# Designing a minibinder for a GntR family regulator

The target, a GntR family transcriptional regulator from Erysipelotrichaceae: MFSIKTQSRIPIFEQLKKQILEYISAGVLHGDDQLPSVRMLASSLGINPNTVAKAYQELEAKHIIYKVQGKGCFICPDHIDVLIREEKLSQFDDCVRDMKRHSIAADELEGRIRRIYREEDQHA

The starting 93-residue binder: SSSSSSSSFSKKIIEEAIKFEQASGVKLSKDDIKELMKIVSKVEGDSLEEFYKKLLQYMKNLKNEKISKKIRQILINALFLANMMKTLQQQNQ

Here is the predicted structure of the unmutated complex.
């Protein structure tokens, strides 16, 4: 059983931001859906509310969510298809970086991409 | 189903329903409660990760069929809580 006790961890607010983007990408969160309130989520998790608030503030700055004073934060319905595309491409990039670390050649990845795209022509 | 497995991780959904009523002032009807308990039985798992995966898959399958908005909000809240609990367990290792 190993743990990395002294290494920096991915900040909780970054993980929350990534989670929200993944749920939008997966179609679990739709435009105008309401996110859990900052206070309720932080209390349930036993973490500082400022951590949740920071995640929401950063998503608001990117126009991924919008705030309604006194009600909470909601998914922006605009440009959801663009957000989904960017999240899918980011996931692809992460996979490619991991394969590169395992010495999988770029030519092999390119060949696999072309093969998979040919298979889509067989969908009825 | 007649399983009594709702006493495990799926009770997080019941807890979020109680919080929803308290926060919103909107009461769940008897029909809402029946629908919610049906969902609870479908997403029960032996671990936090299994519960999360079942709940996530259940919500993905709702694309073409809407449940009541109250129940949808409760499920969203439960999904966020379950995923963040998983994340924090990994962070504390």
């Amino acid at each position: 059983m190993f743990s990395i006790k002294t290494q920096s961890r991915i900040p909780i607010f970054e993980q929350l931001k990534k989670q929200i983007l993944e749920y939008i990408s997966a179609g679990v969160l739709h435009g105008d859906d309401q996110l859990p309130s900052v206070r309720m989520l932080a209390s349930s998790l036993g973490i500082n509310p400022n951590t949740v608030a920071k995640a929401y503030q950063e998503l608001e700055a990117k126009h991924i969510i919008y705030k309604v004073q006194g009600k909470g934060c909601f998914i922006c319905p605009d440009h959801i298809d663009v957000l989904i595309r960017e999240e899918k491409l980011s996931q692809f990039d992460d996979c490619v970086r991991d394969m590169k670390r395992h010495s999988i050649a770029a030519d092999e990845l390119e060949g696999r991409i072309r093969r998979i795209y040919r298979e889509e022509d067989q969908h009825a | 189903s007649s399983s009594s497995s709702s006493s495990s991780f799926s009770k997080k959904i019941i807890e979020e329903a109680i919080k929803f009523e308290q926060a919103s002032g909107v009461k769940l009807s008897k029909d809402d409660i029946k629908e919610l308990m049906k969902i609870v039985s479908k997403v029960e798992g032996d671990s936090l990760e299994e519960f999360y995966k079942k709940l996530l898959q259940y919500m993905k399958n709702l694309k073409n069929e809407k449940i009541s908005k109250k129940i949808r909000q409760i499920l969203i809240n439960a999904l966020f809580l379950a995923n963040m609990m998983k994340t924090l367990q990994q962070q504390n290792q």

The site combines helical target residues, including L16, Q19, Y23, M40 and L45, with a loop spanning V28 to P36. Binder helix 4 lies across it, assisted by helices 1 and 3. All structures and binding effects here are predicted, not measured.

Each design adds substitutions to the incumbent, the best design so far, and is compared with it. Residues belong to the binder unless labelled as the target's.

## Helix 4 and its surroundings

How is predicted binding affected by R72K/I76S/M84S?

Result: Negatively, by a wide margin. In helix 4, K72 keeps arginine's salt bridge to target D33 and S84 still meets target L45, but S76 only grazes target L29, where isoleucine packed. Lost nonpolar bulk may be responsible, though no substitution is tested alone.

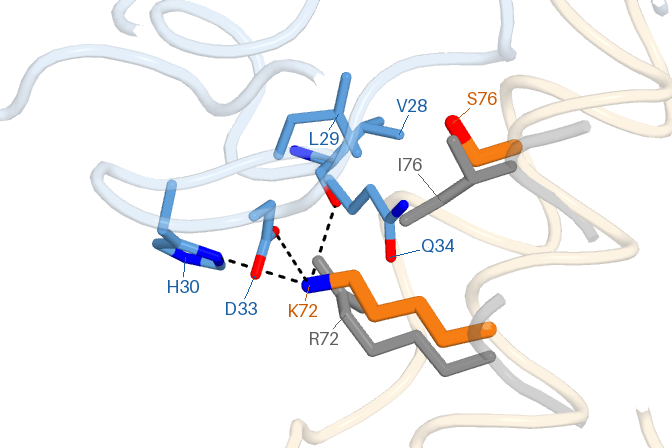
R72K and I76S near target L29, H30 and D33, with old side chains gray, new ones orange and target residues blue. These views use one predicted model apiece and draw its polar contacts as dashes; some don't hold up in repeat predictions, and the text doesn't count them.

In predicted binding, is E16L/F80R/N83T an improvement or a regression?

Result: A large regression. The model cannot place this binder reliably, so its contacts are unknown. F80 lay among target L16, I20, Y23 and L35, a nonpolar pocket that probably suits charged arginine poorly.

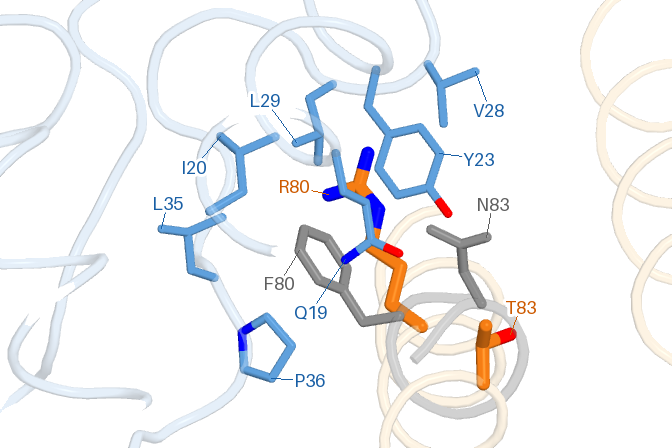
F80R and N83T laid onto the incumbent's pose, near target Q19, Y23 and L35.

How does K19Q/K66N bind compared with the incumbent?

Result: About equally, as modelled. Position 19 in helix 1 trades a hydrogen bond to target S44 for packing on target M40. Loop position 66 makes no lasting contact either way.

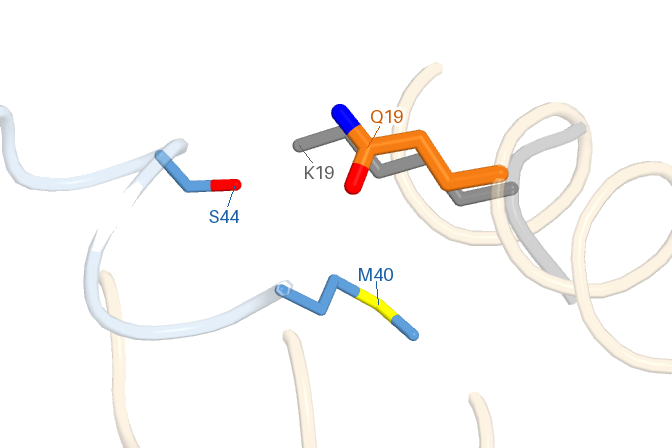
K19Q near target M40 and S44.

How is predicted binding affected by I76M/N77Q/Q93E?

Result: Negatively. M76 shifts from target L29 and D33 to V28 and L29, Q77 packs on target P36, and position 93 stays unengaged. K19 loses its hydrogen bond. Flexible methionine may fit less well than branched isoleucine, but the contacts give no clear cause.

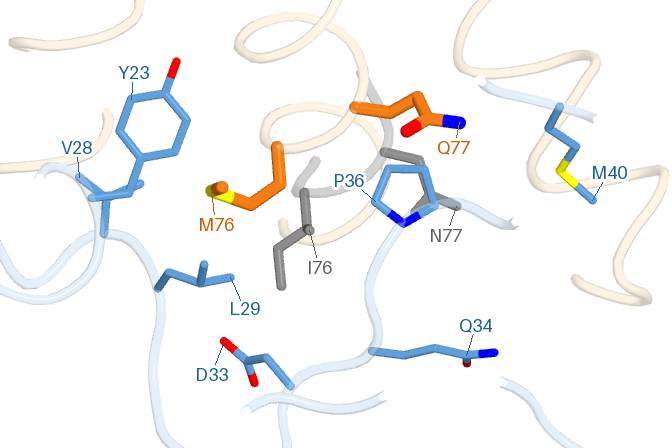
I76M and N77Q near target V28, L29 and P36.

Is Y52I/Q73Y a predicted improvement or regression?

Result: Neither. Position 52 in helix 3 loses its hydrogen bond and packing with target Y23, while Y73 packs on target Q34 instead of bonding to its backbone. Both hydrogen bonds appear dispensable.

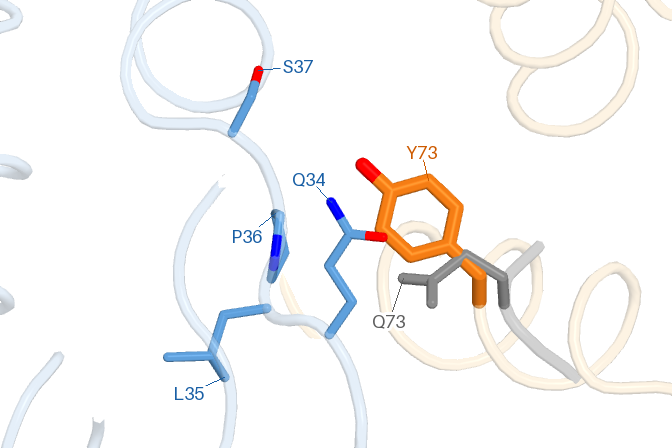
Q73Y near target Q34 and P36.

## Helices 1 and 3 alongside helix 4

How does E16T/K19R/Q91M bind compared with the incumbent?

Result: More tightly, by prediction, and it becomes the incumbent. At the end of helix 4, M91 packs on target I12, a nonpolar pairing that glutamine lacked. T16 still only brushes target S44, R19 loses lysine's bond to it, and F20, N77 and L81 gain contact with target M40. Methionine plausibly helps, but the credit cannot be divided.

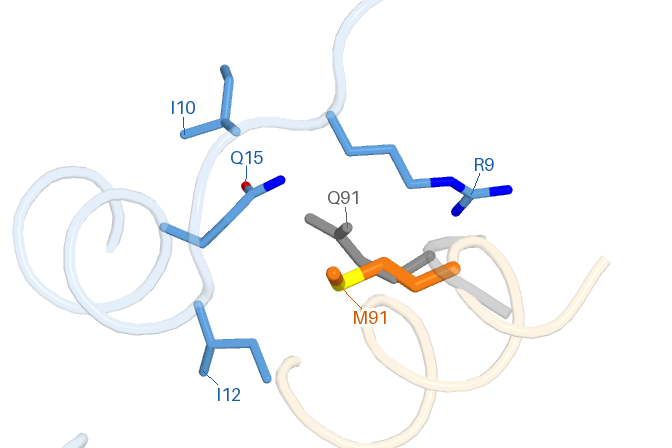
Q91M near target R9, I10 and I12.

How is predicted binding affected by S24R/F80I?

Result: Positively, so both are carried forward. R24 reaches from helix 1 to hydrogen-bond with target Q34, which serine did not engage. I80 gives up much of phenylalanine's pocket and packs on target Y23, P36 and L41, while F20 gains target P36, L41 and S44. The smaller side chain may let helix 1 settle closer.

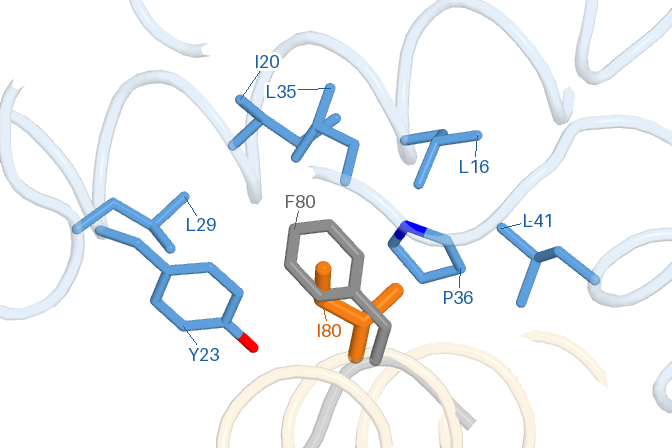
F80I near target Y23, P36 and L41.

Is R24A/Y52H/N83G a predicted improvement or regression?

Result: Neither. A24 loses target Q34, and H52 keeps the hydrogen bond to target Y23. G83 replaces asparagine's bonds to target Q19 and Y23 with a backbone bond to Q19. Arginine's contact seems unnecessary, although new packing on target V28 could compensate.

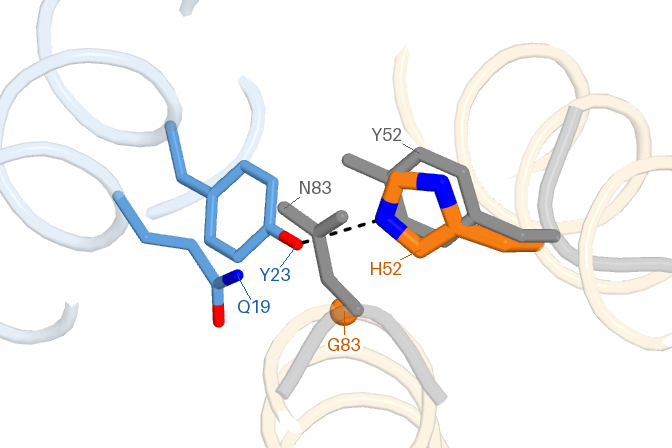
N83G and Y52H near target Q19 and Y23.

How does K60Y/I80V/N83Q bind compared with the incumbent?

Result: More weakly, as modelled. Y60 gains packing on target A26, but V80 retains only target P36, and Q83 loses asparagine's hydrogen bonds. Since glycine is tolerated at 83, valine underfilling the pocket is the likelier explanation.

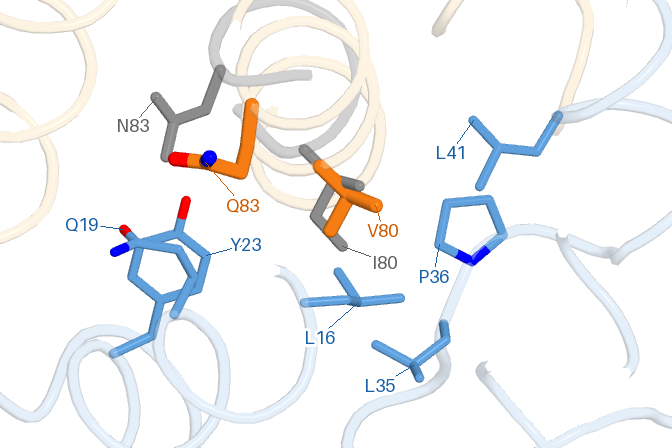
I80V and N83Q near target Q19, Y23 and P36.

How is predicted binding affected by F20Y/L88V?

Result: It isn't, really. Y20 loses target L41 but stays on P36 and M40, adding hydrogen bonds to target S44 and the M40 backbone. Shorter V88 keeps target L45 while losing I12 and I47. Gains and losses may cancel.

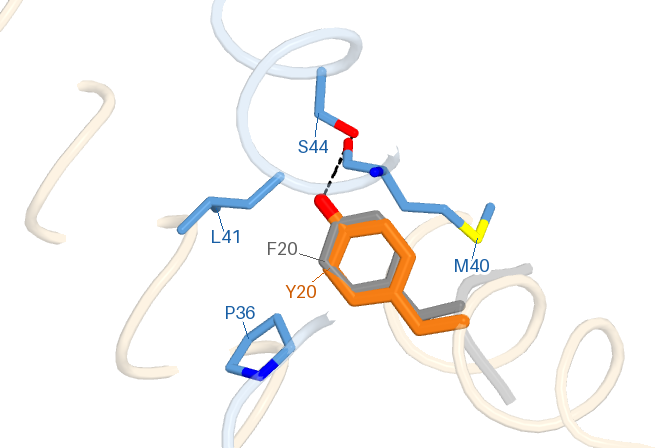
F20Y near target P36, M40 and S44.

## The faces toward target Q19, Y23 and L45

Is R19K/F20L/M84H a predicted improvement or regression?

Result: A large regression. Position 19 has little contact to lose, but L20 keeps only target M40 of the ring's partners. H84 puts a polar ring against target L16 and L45, where methionine lay. Either change could weaken the nonpolar interface.

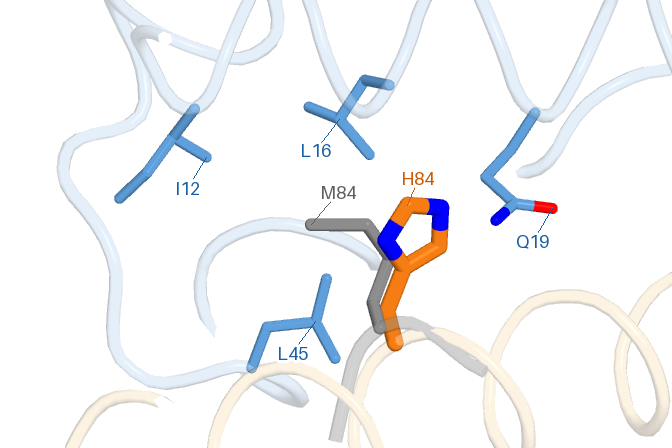
M84H near target L16 and L45.

How does K60Q/I76Q/N83E bind compared with the incumbent?

Result: Far more weakly, by prediction, with no dependable bound arrangement to inspect. K60 was marginal, whereas I76 covered target L29 and N83 bonded to target Q19 and Y23. A polar group at 76 or a partly buried charge at 83 could be costly.

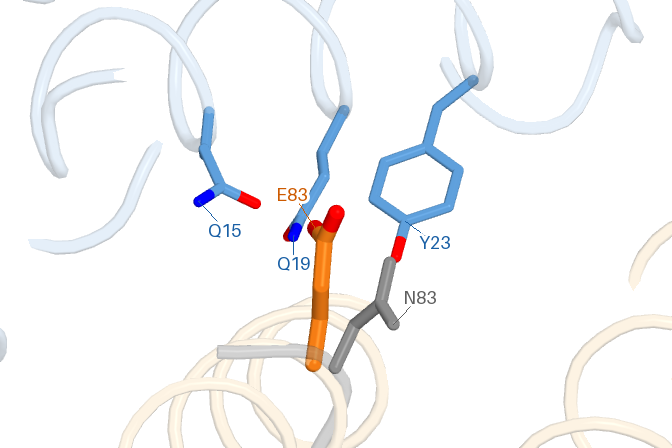
N83E laid onto the incumbent's pose, near target Q19 and Y23.

How is predicted binding affected by R24D/Y52F/L81F?

Result: Hardly at all. D24 loses the bond to target Q34, and F52 packs on target Y23 without tyrosine's hydrogen bond. F81 adds target S44 to leucine's partners, L41 and L45. Even charge reversal at 24 appears tolerable.

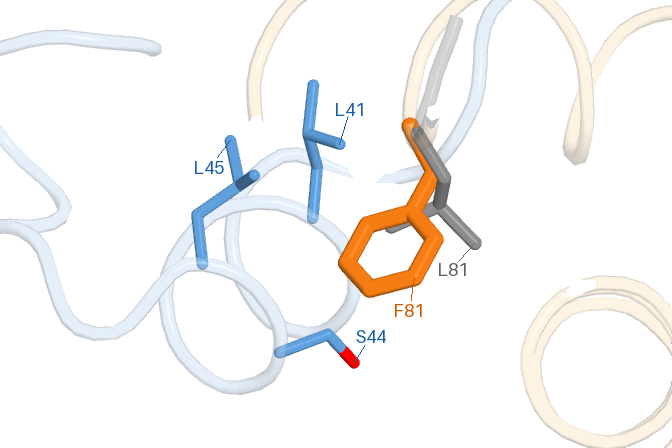
L81F near target L41, S44 and L45.

Is L56F/I76V a predicted improvement or regression?

Result: Neither. F56 extends helix 3's packing from target Y23 to A26 and V28, while Y52 loses its hydrogen bond. V76 loses target D33 but keeps L29, suggesting that a branched nonpolar side chain suffices.

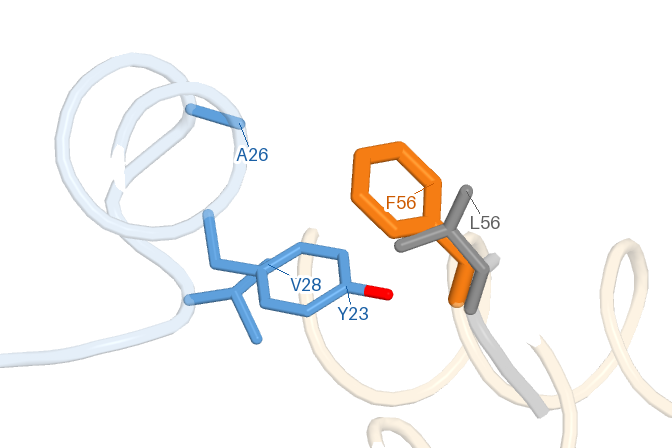
L56F near target Y23, A26 and V28.

How does R19H/L81N bind compared with the incumbent?

Result: Much the same, as modelled. H19 packs on target M40, which arginine only skimmed. N81 exchanges target L45 for a hydrogen bond to S44, and M85 takes up L45. That nearby serine may explain why polarity is accepted here.

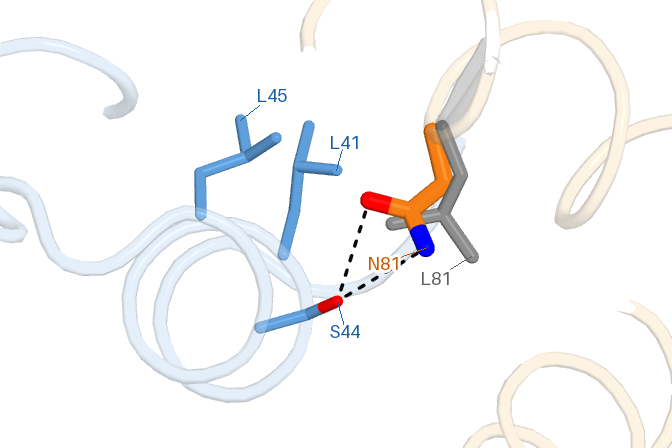
L81N near target L41, S44 and L45.

## The target loop and neighbouring helices

How is predicted binding affected by R24K/R72H?

Result: Not appreciably. K24 preserves the bond to target Q34. H72 forfeits arginine's hydrogen bonds to target V28 and H30 and its salt bridge to D33. This network seems to add little, perhaps because water competes for it.

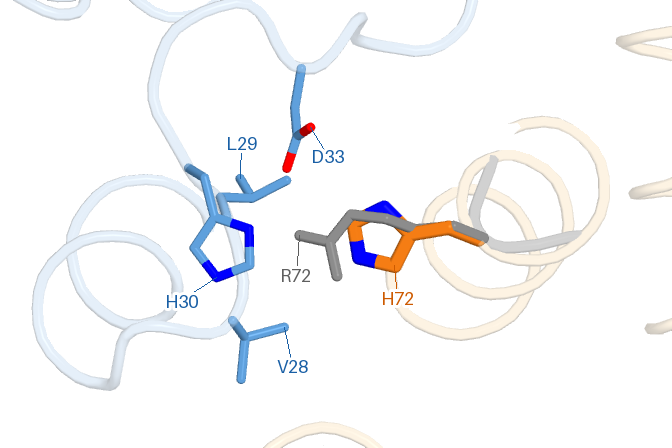
R72H near target V28, H30 and D33.

Is N83G/L88I a predicted improvement or regression?

Result: Neither. G83 again bonds to target Q19 through its backbone. I88, like valine, keeps target L45 but loses I12 and I47, so leucine's extra reach looks optional.

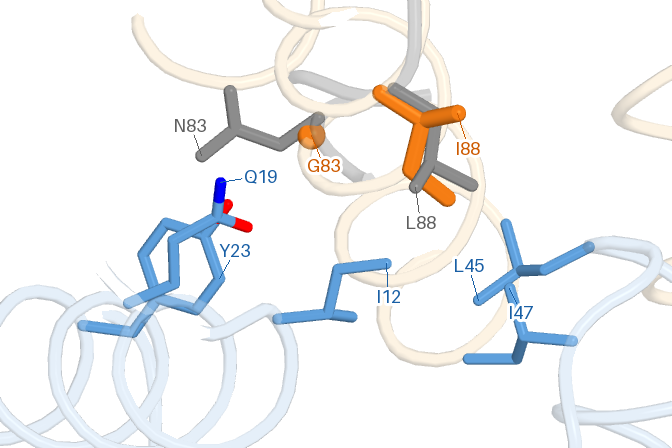
L88I and N83G near target Q19, L45 and I47.

How does R24T/L56H/L79F bind compared with the incumbent?

Result: Far more weakly, by prediction. T24 loses target Q34, a loss tolerated earlier. H56 moves from target Y23 to V28, and F79 adds V28 to leucine's contact with Y23. Meanwhile F20 loses target P36, M40 and L41. Added polarity or crowding near target Y23 may shift the binder.

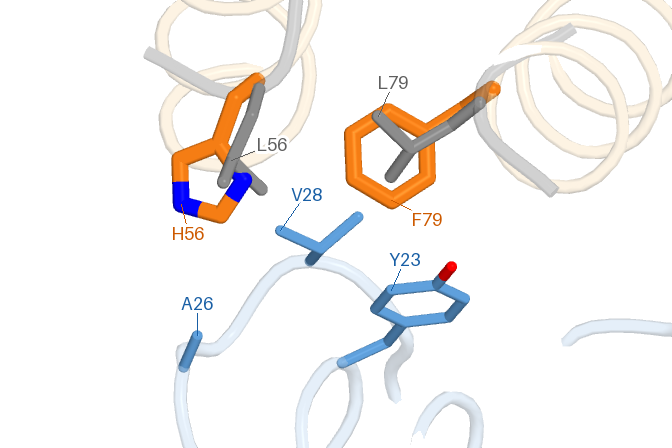
L79F and L56H near target Y23, A26 and V28.

## The whole interface

The best design carries E16T/K19R/S24R/F80I/Q91M and is predicted to bind far better than the start: SSSSSSSSFSKKIIETAIRFEQARGVKLSKDDIKELMKIVSKVEGDSLEEFYKKLLQYMKNLKNEKISKKIRQILINALILANMMKTLQQMNQ

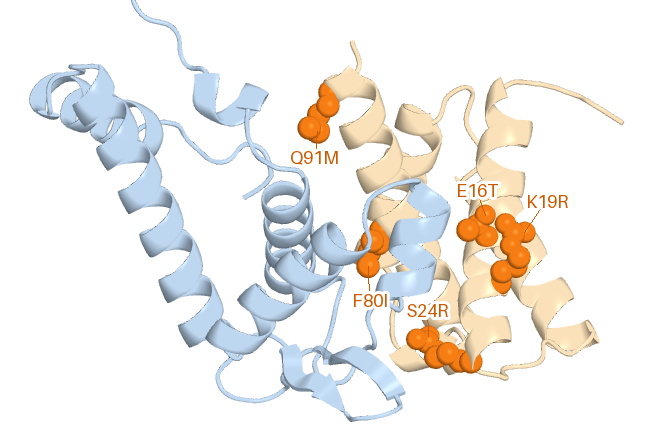
The final complex, with the target pale blue, the binder pale orange and side chains that differ from the start as orange spheres.

The predictions favor a well-fitted nonpolar face on helix 4: isoleucine or valine at 76 against target L29, leucine at 79 against target Y23, isoleucine at 80 against target P36 and L41, and methionines at 84 and 91 against target L45 and I12. They also favor an aromatic ring at 20 over target P36 and M40, and leucine or phenylalanine at 56 beside target Y23.

Positions 19, 24, 52, 72, 73 and 81 accept varied chemistry, and 88 accepts several aliphatic side chains. At 83, asparagine or glycine is favored over the other residues tried.

Because substitutions come in groups, the cautions are inferences. The predictions disfavor polar or charged residues at 56, 76, 80 and 84, methionine at 76, added bulk at 79, and shrinking 20 to leucine or 80 to valine.